Mutating a minibinder against a Gfa-like protein from Sandaracinus amylolyticus

The starting design was a helical minibinder of 71 residues, modelled with its second and third helices lying against a Gfa-like protein from Sandaracinus amylolyticus. Every structure and every change in binding described here was predicted by computer, and none was observed in an experiment.

Target sequence: MSASGSSSVHGRGRCLCGAVSYEVRAPMREISFCHCGMCRRVHSYAGAYTTAIADSIVLHDPSGALRWYRSSDEVQRGFCSTCGTMLFWQHDASKVRGVTAGSLEAPTGLRAGMHIHVADKGDWYEIPDDGLERRQGSFA

Starting binder: QQHQEEYAEILEFMLEELKEYLEEYKDDDFLYEEAQQIYQYIQYLKNNGATEEEAEEAIELFIEFLELISQ

Computed backbone of the complex, before any changes:
Amino acid sequence: MSASGSSSVHGRGRCLCGAVSYEVRAPMREISFCHCGMCRRVHSYAGAYTTAIADSIVLHDPSGALRWYRSSDEVQRGFCSTCGTMLFWQHDASKVRGVTAGSLEAPTGLRAGMHIHVADKGDWYEIPDDGLERRQGSFA
Amino acid sequence: QQHQEEYAEILEFMLEELKEYLEEYKDDDFLYEEAQQIYQYIQYLKNNGATEEEAEEAIELFIEFLELISQ
Repeated sequence: MSASGSSSVHGRGRCLCGAVSYEVRAPMREISFCHCGMCRRVHSYAGAYTTAIADSIVLHDPSGALRWYRSSDEVQRGFCSTCGTMLFWQHDASKVRGVTAGSLEAPTGLRAGMHIHVADKGDWYEIPDDGLERRQGSFA
Repeated sequence: QQHQEEYAEILEFMLEELKEYLEEYKDDDFLYEEAQQIYQYIQYLKNNGATEEEAEEAIELFIEFLELISQ
């Protein structure tokens, strides 16, 4: 998907070292904080993600540093192999790609919207009283 | 000009269908996220004026979603 006729950059992001950068050319949703076990292991707290139509994400990776780790039968997670920054989440059958909030350059124009999978949160922290919706699973 | 009105009608139809799918699949993380992003994208296109190429891409995304839920 190319938004050539009316496309605009809705966000820009990069890994810590700058070897991988990207532009998002379609709207992104509010940030979710995912407290599932896999996100806790990958991100050391919660996974903070937005999403966009996958084809709207224009990648710049001249050194070929972006690598994909298959975290389940259907899901891959994209990261910079040079600096370790987690960037993307992708289900094989999906036309939608997750983008880590921390890799987006400010100003993002986004706000935090919810906590998901709170039933699986780590036992070493409490979710702050931030007024956000809390879901035991994802969107139920 | 007539084609723009036809695209606007098709986009609106897809938005109405996706509203129903969002409710139907609210307990399915994967399908809900897919439907929500397609809905958000189509709504953006409707609000900003879609090119023919963009409208056709939106239709393709919608059809692919229908194929996905038929599995």

The second helix supplied most of the interface. Near its beginning, binder Asp29 hydrogen-bonded to target Ser138, and Phe30 rested on the target's His91, Ala93 and Ser94. Binder Glu33 formed a salt bridge with target Arg29, Glu34 hydrogen-bonded to target Ser94, and Gln37 lay against the target's Thr51, Ala52 and Val96. Farther along, binder Tyr41 covered target Ala26 and Ile53, while Tyr44 covered target His10 and Pro27. From the third helix, Leu61 met target Ile53 and Lys95, and Glu64 paired with that same lysine.

Each step mutated the binder and compared the result with the parent sequence, meaning the best design up to that point.

The first step, D29Y/E33H, greatly improved predicted binding. Binder Tyr29 left target Ser138 to lie against Ile116 and His117. His33 gave up the glutamate's salt bridge to target Arg29 and its hydrogen bond to Thr51, but stayed against the arginine and hydrogen-bonded to target Ser32. The binder also shifted, bringing its Phe30 onto target Trp89, and its Tyr32 and Lys26 backbone up to target Arg135. Rings in place of acids may have suited this partly nonpolar surface, although neither mutation could be credited alone. The variant became the parent sequence.

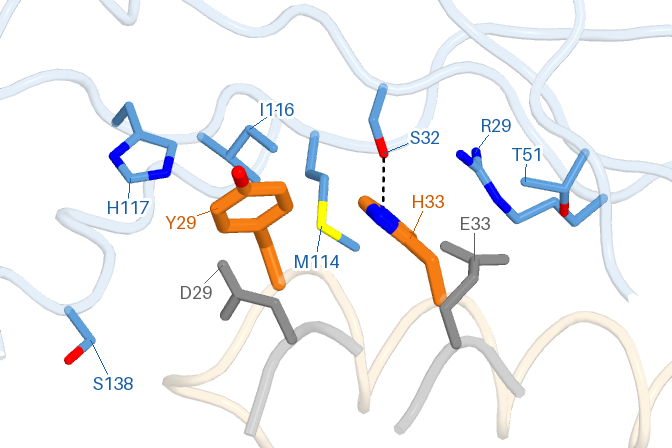
D29Y/E33H near target Arg29, Ser32, Ile116, His117 and Ser138, with old side chains in gray, new ones in orange and target residues in blue. In every panel, a dashed line is a polar contact in that particular model; a bond that most other predictions lack is treated as absent in the text.

With Y44Q/E64P, computed binding went down. Binder Tyr44 had covered target His10 and Pro27, whereas glutamine only grazed the proline. Pro64 still touched target Lys95 but could not form the glutamate's salt bridge. The binder moved and lost contacts with target Arg135. Proline also lacks the backbone NH that a helix needs, so strain in the third helix may have added to the cost. The pair was dropped.

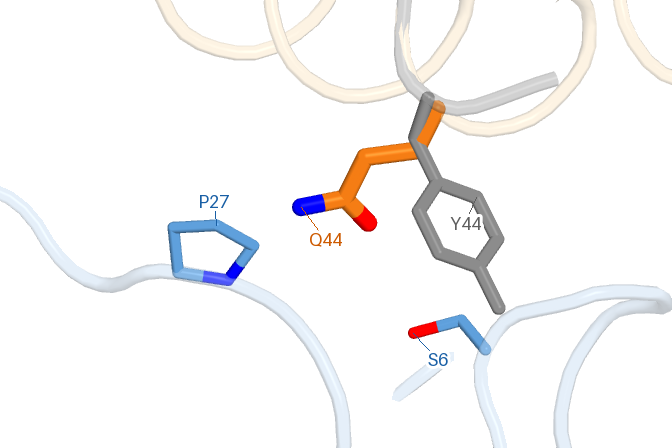
Y44Q beside target Ser6 and Pro27, with the old binder laid onto the new pose.

Q37L/Y41R gave a far poorer predicted binder, and the model could no longer place it reliably. In the parent sequence, Gln37 hydrogen-bonded to target Thr51 and to the backbone of Pro27 and Arg29, which a leucine side chain cannot do. Arg41 put a charge where tyrosine had covered the nonpolar target residues Ala26 and Ile53. Either could have been responsible, and neither was kept.

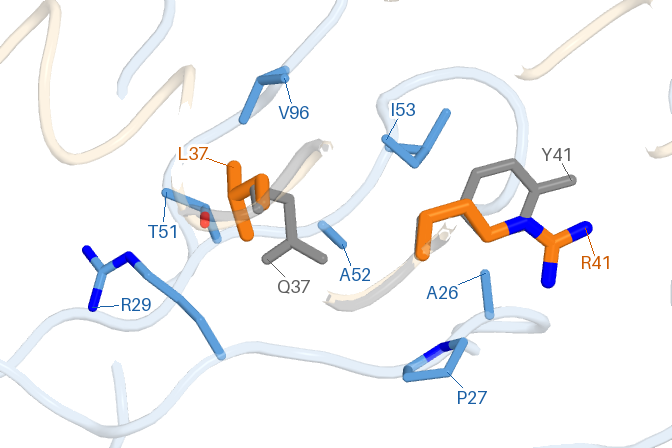
Q37L/Y41R laid onto the earlier design's pose, near target Ala26, Pro27, Arg29, Thr51, Ile53 and Val96.

Next came Y29D/H33Q, and the modelled interaction got much weaker. The restored Asp29 returned from target Ile116 and His117 to Ser138. Gln33 lay on target Phe139, without the histidine's contacts to Arg29 and Ser32. The binder slid back toward its starting arrangement, giving up contacts with target Trp89 and Arg135. This suggested that removing the charge at position 33 had not been enough to explain the first gain. The parent sequence stayed as it was.

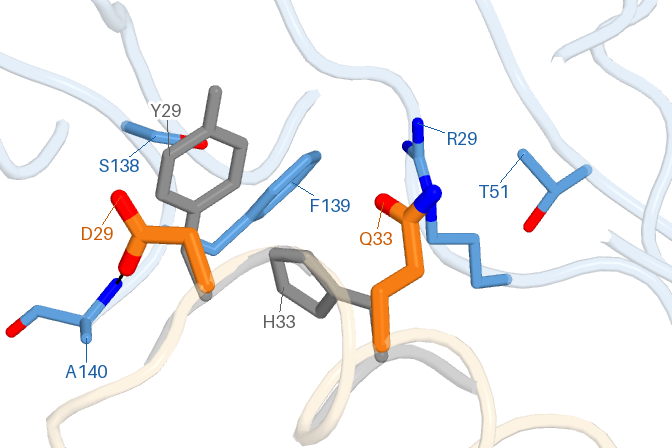
Y29D/H33Q near target Arg29, Thr51, Ser138 and Phe139, with the old binder laid onto the new pose.

K26H left predicted binding essentially unchanged. This residue, in the loop before the binder's second helix, had held target Arg135 through its backbone. Histidine kept that hydrogen bond, added others to target Glu133 and Arg135, and leaned on the arginine. Such bonds at the rim of an interface compete with water, which may be why they brought no net gain. Lys26 was retained.

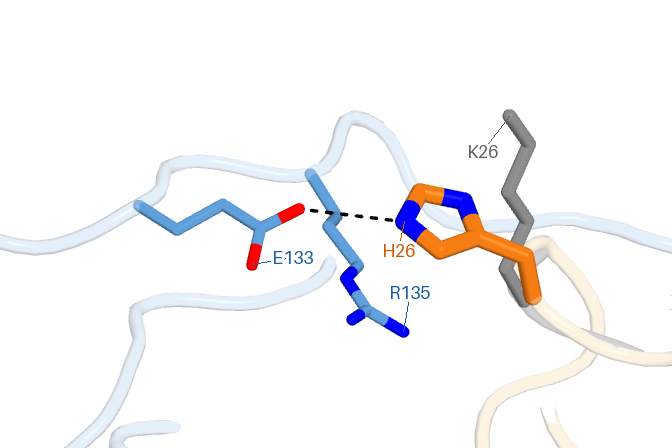
K26H beside target Glu133 and Arg135.

The predicted effect of E34F/Y44F was strongly negative, and no dependable arrangement of the complex emerged. Binder Glu34 had hydrogen-bonded to target Ser94 while touching Val96, and phenylalanine offered a bulky ring with no polar group. At position 44, the mutation only removed a hydroxyl from the ring lying on target His10 and Pro27. Position 34 was therefore the likelier cause, though the pair could not prove it. Both mutations were discarded.

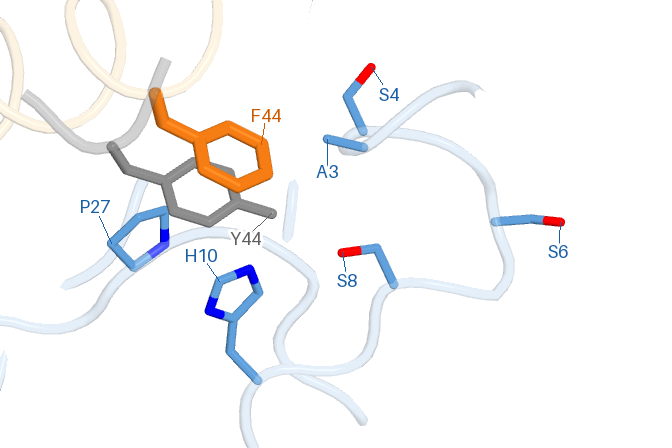
Y44F near target Ser6, Ser8, His10 and Pro27.

After H33W/Y41R, computed binding fell steeply, leaving the binder's position uncertain. Tryptophan may have been too large for the site where His33 lay on target Arg29 and hydrogen-bonded to Ser32. Arginine once more replaced the tyrosine over target Ala26 and Ile53. Its presence in both this variant and Q37L/Y41R cast suspicion on it without isolating its effect. The parent sequence was kept.

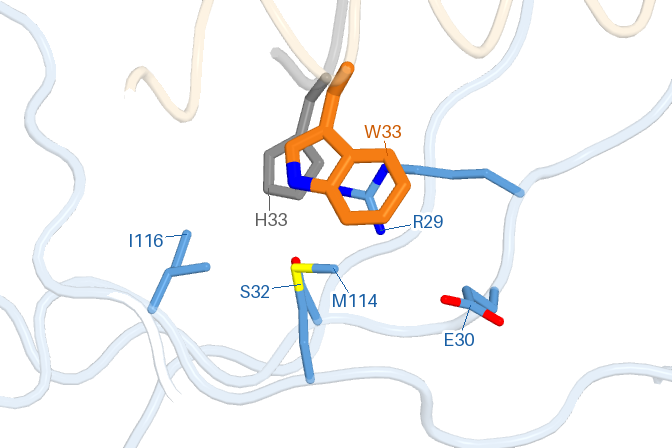
H33W among target Arg29, Glu30, Ser32, Met114 and Ile116.

L61M reduced predicted binding by a large margin. Binder Leu61 had touched both Ile53 and Lys95 of the target, while methionine reached only the lysine. The binder shifted, pulling Phe30 off target Trp89 and His91, and His33 off target Arg29. New polar contacts from binder Lys26 and Gln40 did not compensate. The branched shape of leucine probably helped seat the whole binder in a way that the more flexible methionine could not, and leucine stayed.

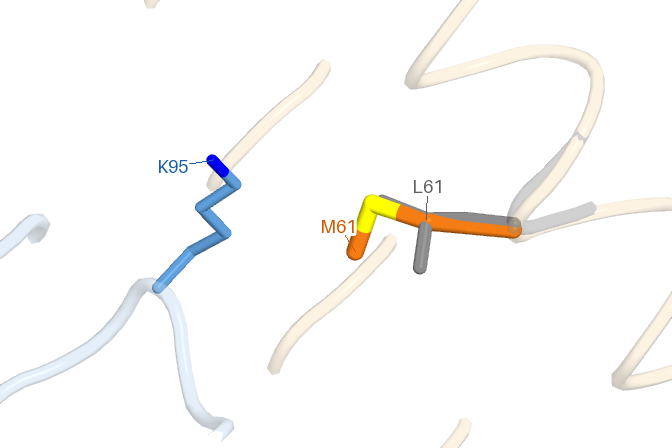
L61M beside target Lys95, with the old binder laid onto the new pose.

For D27T/F30L, the modelled interaction was far weaker, with no trustworthy placement on the target. Binder Asp27 had hydrogen-bonded to target Ser138 through the backbone, which threonine could in principle also do. Phe30 had rested on target Trp89, His91 and Ser94, and leucine lacks the broad, flat face that suits aromatic neighbours. Losing the ring was a plausible cause, although an altered loop could not be excluded. Neither mutation went forward.

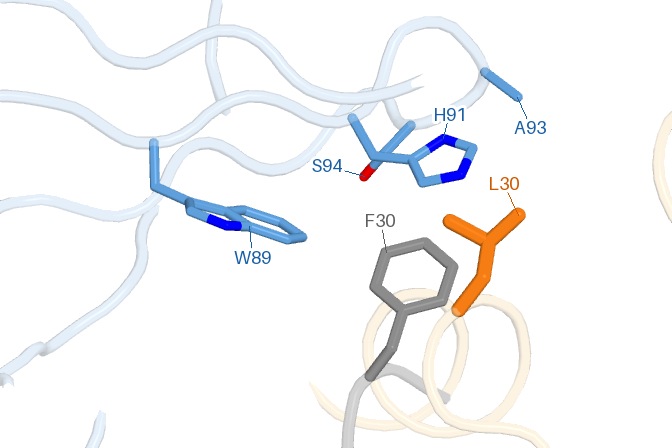
F30L near target Trp89, His91, Ala93 and Ser94.

Computed binding went up with Q37T. Threonine preserved the hydrogen bond to target Thr51 and the contacts with Thr51, Ala52 and Val96. It gave up the glutamine's hydrogen bonds to the target backbone, and binder Gln40 and Tyr29 lost some contacts too. The contacts alone thus did not explain the gain. Perhaps a short side chain bearing both a hydroxyl and a methyl group fitted the site with less strain. Thr37 entered the parent sequence.

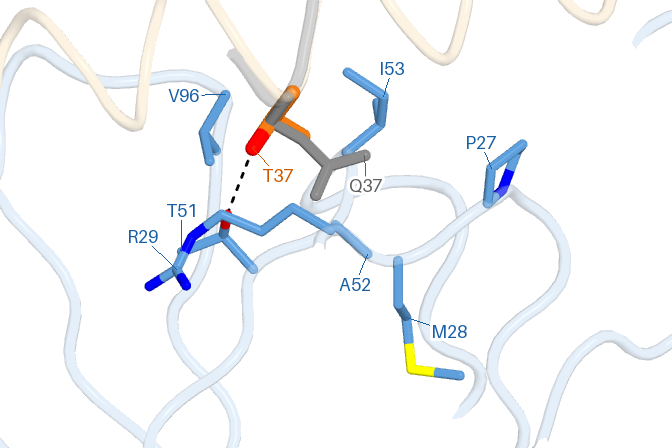
Q37T among target Pro27, Arg29, Thr51, Ala52 and Val96.

E34K made the design a much poorer predicted binder. Like glutamate, the lysine hydrogen-bonded to target Ser94 and touched Val96, so the local contacts hardly differed. The charge was reversed, however, and target Lys95 lies between those residues in the chain. Repulsion from this positively charged loop was a reasonable explanation, and the mutation was rejected.

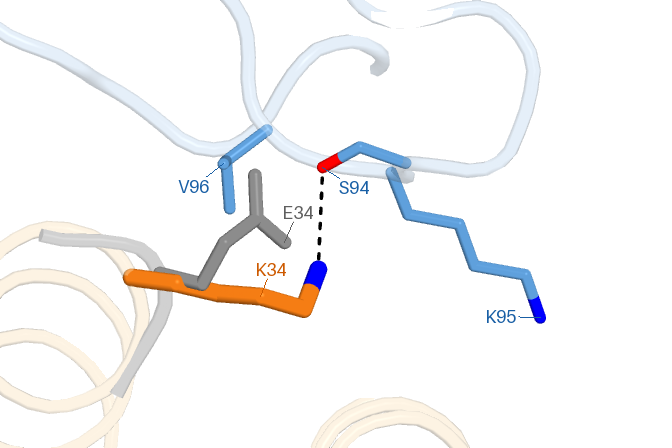
E34K beside target Ser94, Lys95 and Val96.

At the same position, E34M reduced predicted binding. Methionine lay against target Ser94 and Val96 but lost the hydrogen bond to the serine. The bonds from binder His33 to target Ser32 and from Thr37 to target Thr51 also disappeared. A neutral side chain cost less than a positive one had, consistent with a preference for negative charge here. Glu34 remained.

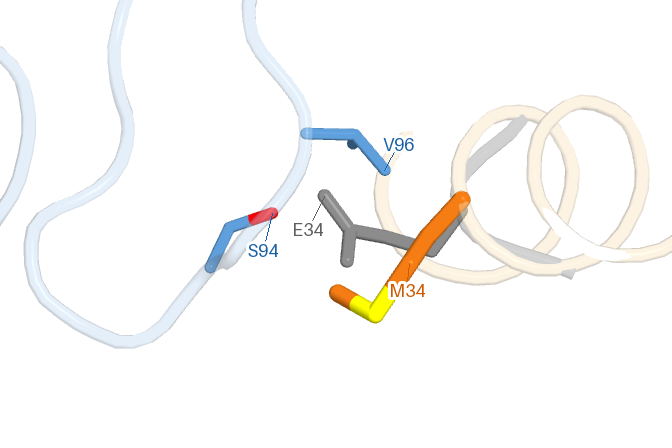
E34M beside target Ser94 and Val96.

The predicted effect of Y29P/E34D was positive. Binder Tyr29 had by now been lying on target Ile116, Arg135 and Gly137, and proline sat against Ile116, His117 and Gly137. Position 29 is at the beginning of the second helix, where proline is usually well accommodated. Asp34 kept the negative charge, the hydrogen bond to target Ser94 and the contact with Val96 on a shorter side chain, and binder Ile38 now reached Val96 as well. A snugger fit may explain the gain, though the share of each mutation was unknown. Both joined the parent sequence.

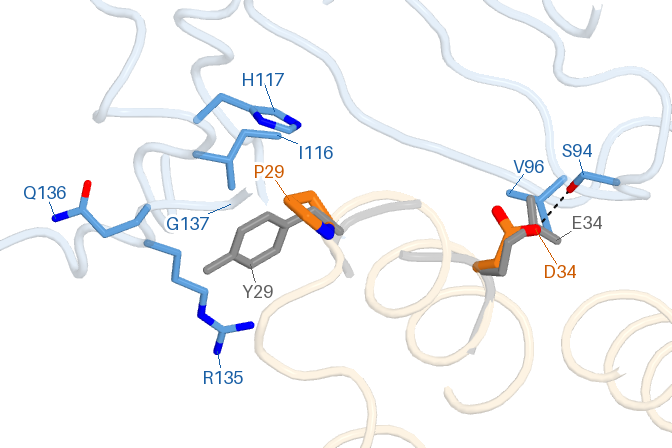
Y29P/E34D near target Ser94, Val96, Ile116, His117 and Gly137.

K26R made no appreciable difference to computed binding. Arginine kept the lysine's contact and backbone hydrogen bond with target Arg135. It added a salt bridge to target Glu133, but also brought its positive charge close to Arg135. Attraction and repulsion may have cancelled, and lysine was kept.

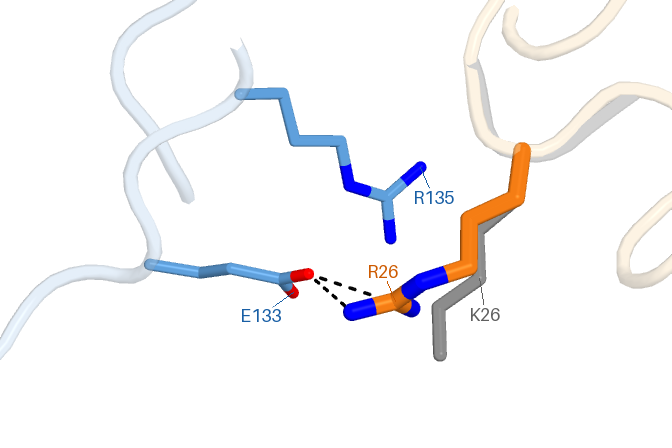
K26R beside target Glu133 and Arg135.

With E53P/E57Y, the modelled interaction stayed about as strong. Binder Glu53 had no lasting contact with the target, and proline only brushed Met1. Glu57 had scarcely reached target Ala3, whereas tyrosine spread over Met1, Ala3, Ile53 and Asp55 and hydrogen-bonded to the aspartate. Part of that new surface was the target's probably mobile N-terminus, which may offer little grip, or the proline may have offset a gain. The pair was not adopted.

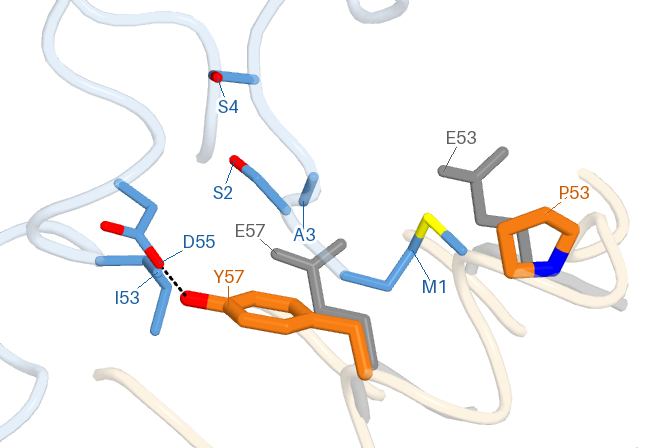
E53P/E57Y near target Met1, Ala3, Ile53 and Asp55.

D27N/Y41T was likewise neutral for predicted binding. Binder Asp27 had been only loosely associated with target Gly137 and Ser138, while Asn27 made backbone hydrogen bonds with the serine. Thr41 lost the tyrosine's contact with target Ala26, kept Ile53, and reached Met1 and Pro27. Position 41 apparently did not need a ring, provided its side chain could still lie against this nonpolar patch. The parent sequence was unaltered.

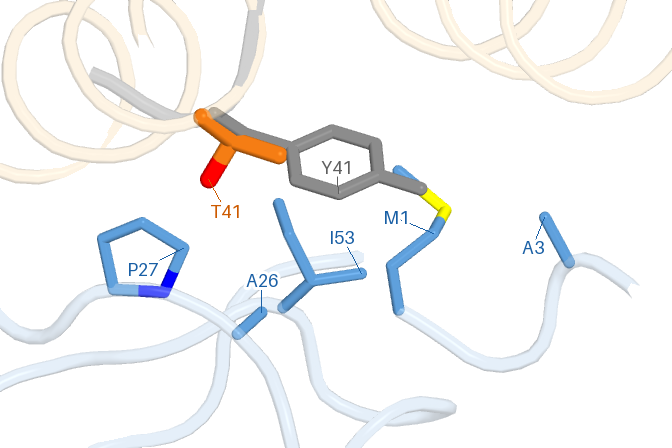
Y41T near target Met1, Ala26, Pro27 and Ile53.

D27N on its own left computed binding much the same. The loose contact of binder Asp27 again became a backbone hydrogen bond with target Ser138, with no evident benefit. This implied that Y41T had also been roughly neutral in the previous step, rather than masked by its partner. Asp27 stayed.

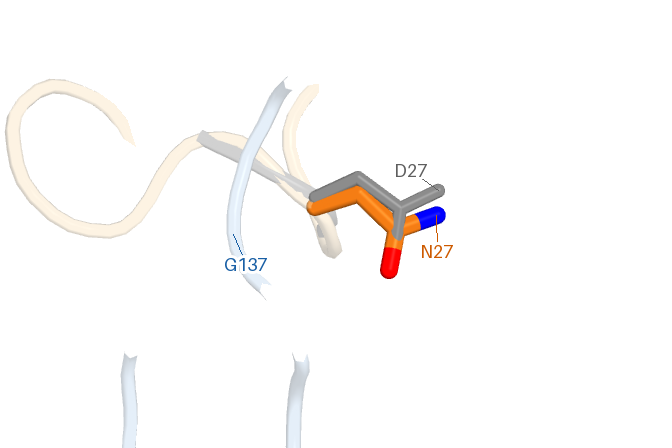
D27N beside target Gly137.

Predicted binding was about unchanged by Y44H. The smaller ring stayed on target Pro27 but no longer reached His10, suggesting that the His10 contact contributed little. Tyr44 was retained.

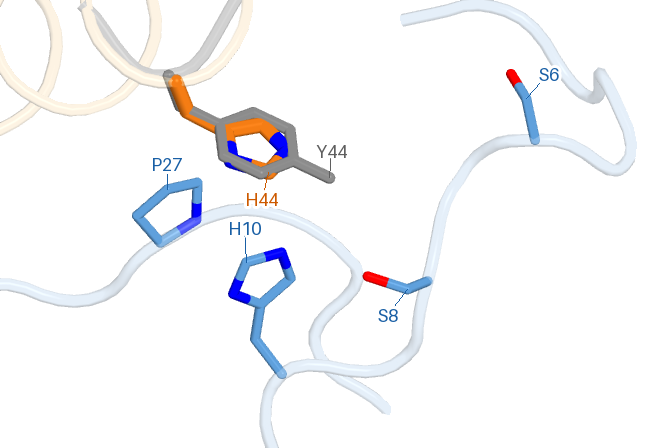
Y44H near target Ser6, Ser8, His10 and Pro27.

T37H sent computed binding sharply down, and the model found no convincing way to seat the binder. Thr37 had fitted against target Thr51, Ala52 and Val96 while hydrogen-bonding to Thr51. The longer but flexible glutamine had also been accommodated there, so the rigid bulk of the histidine ring was the likely problem. The mutation was discarded.

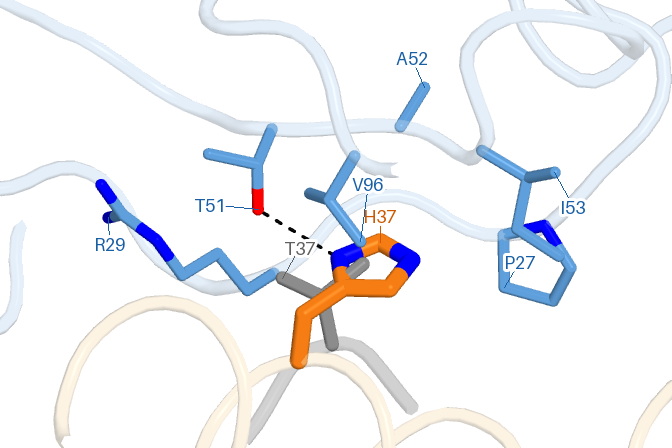
T37H among target Pro27, Arg29, Thr51, Ala52 and Val96.

The best design overall was the parent sequence established by Y29P/E34D. It differed from the start by D29P/E33H/E34D/Q37T and was a far better predicted binder, with a confidently modelled interface.

Final binder: QQHQEEYAEILEFMLEELKEYLEEYKDDPFLYHDAQTIYQYIQYLKNNGATEEEAEEAIELFIEFLELISQ

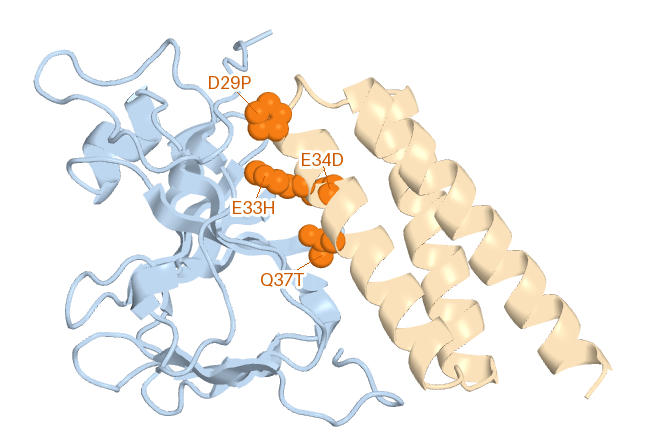
The whole final complex, with the target in pale blue, the binder in pale orange and the side chains that differ from the start as orange spheres.

For this target, the predictions favor an interface carried by the first half of the binder's second helix and braced by the third. The best-supported choices are a small hydrogen-bonding threonine at position 37 against target Thr51, Ala52 and Val96, an acid at 34 beside target Ser94 and Lys95, and leucine at 61 on target Ile53 and Lys95. Evidence from paired mutations also favors proline or tyrosine at 29 on target Ile116, phenylalanine at 30 on target Trp89 and His91, and histidine at 33 by target Arg29 and Ser32.

The predictions argue against a positive or nonpolar side chain at binder position 34, histidine at 37 and methionine at 61. Leucine at 30 or 37, tryptophan at 33, arginine at 41 and proline at 64 are suspect, though each was tried only alongside another mutation. Positions 41 and 44 tolerate smaller uncharged side chains that still touch target Ile53 and Pro27, respectively. Extra contacts from positions 26, 27 and 57 brought no predicted gain, so the model favors a close, chemically matched fit at the centre over more contacts at the rim.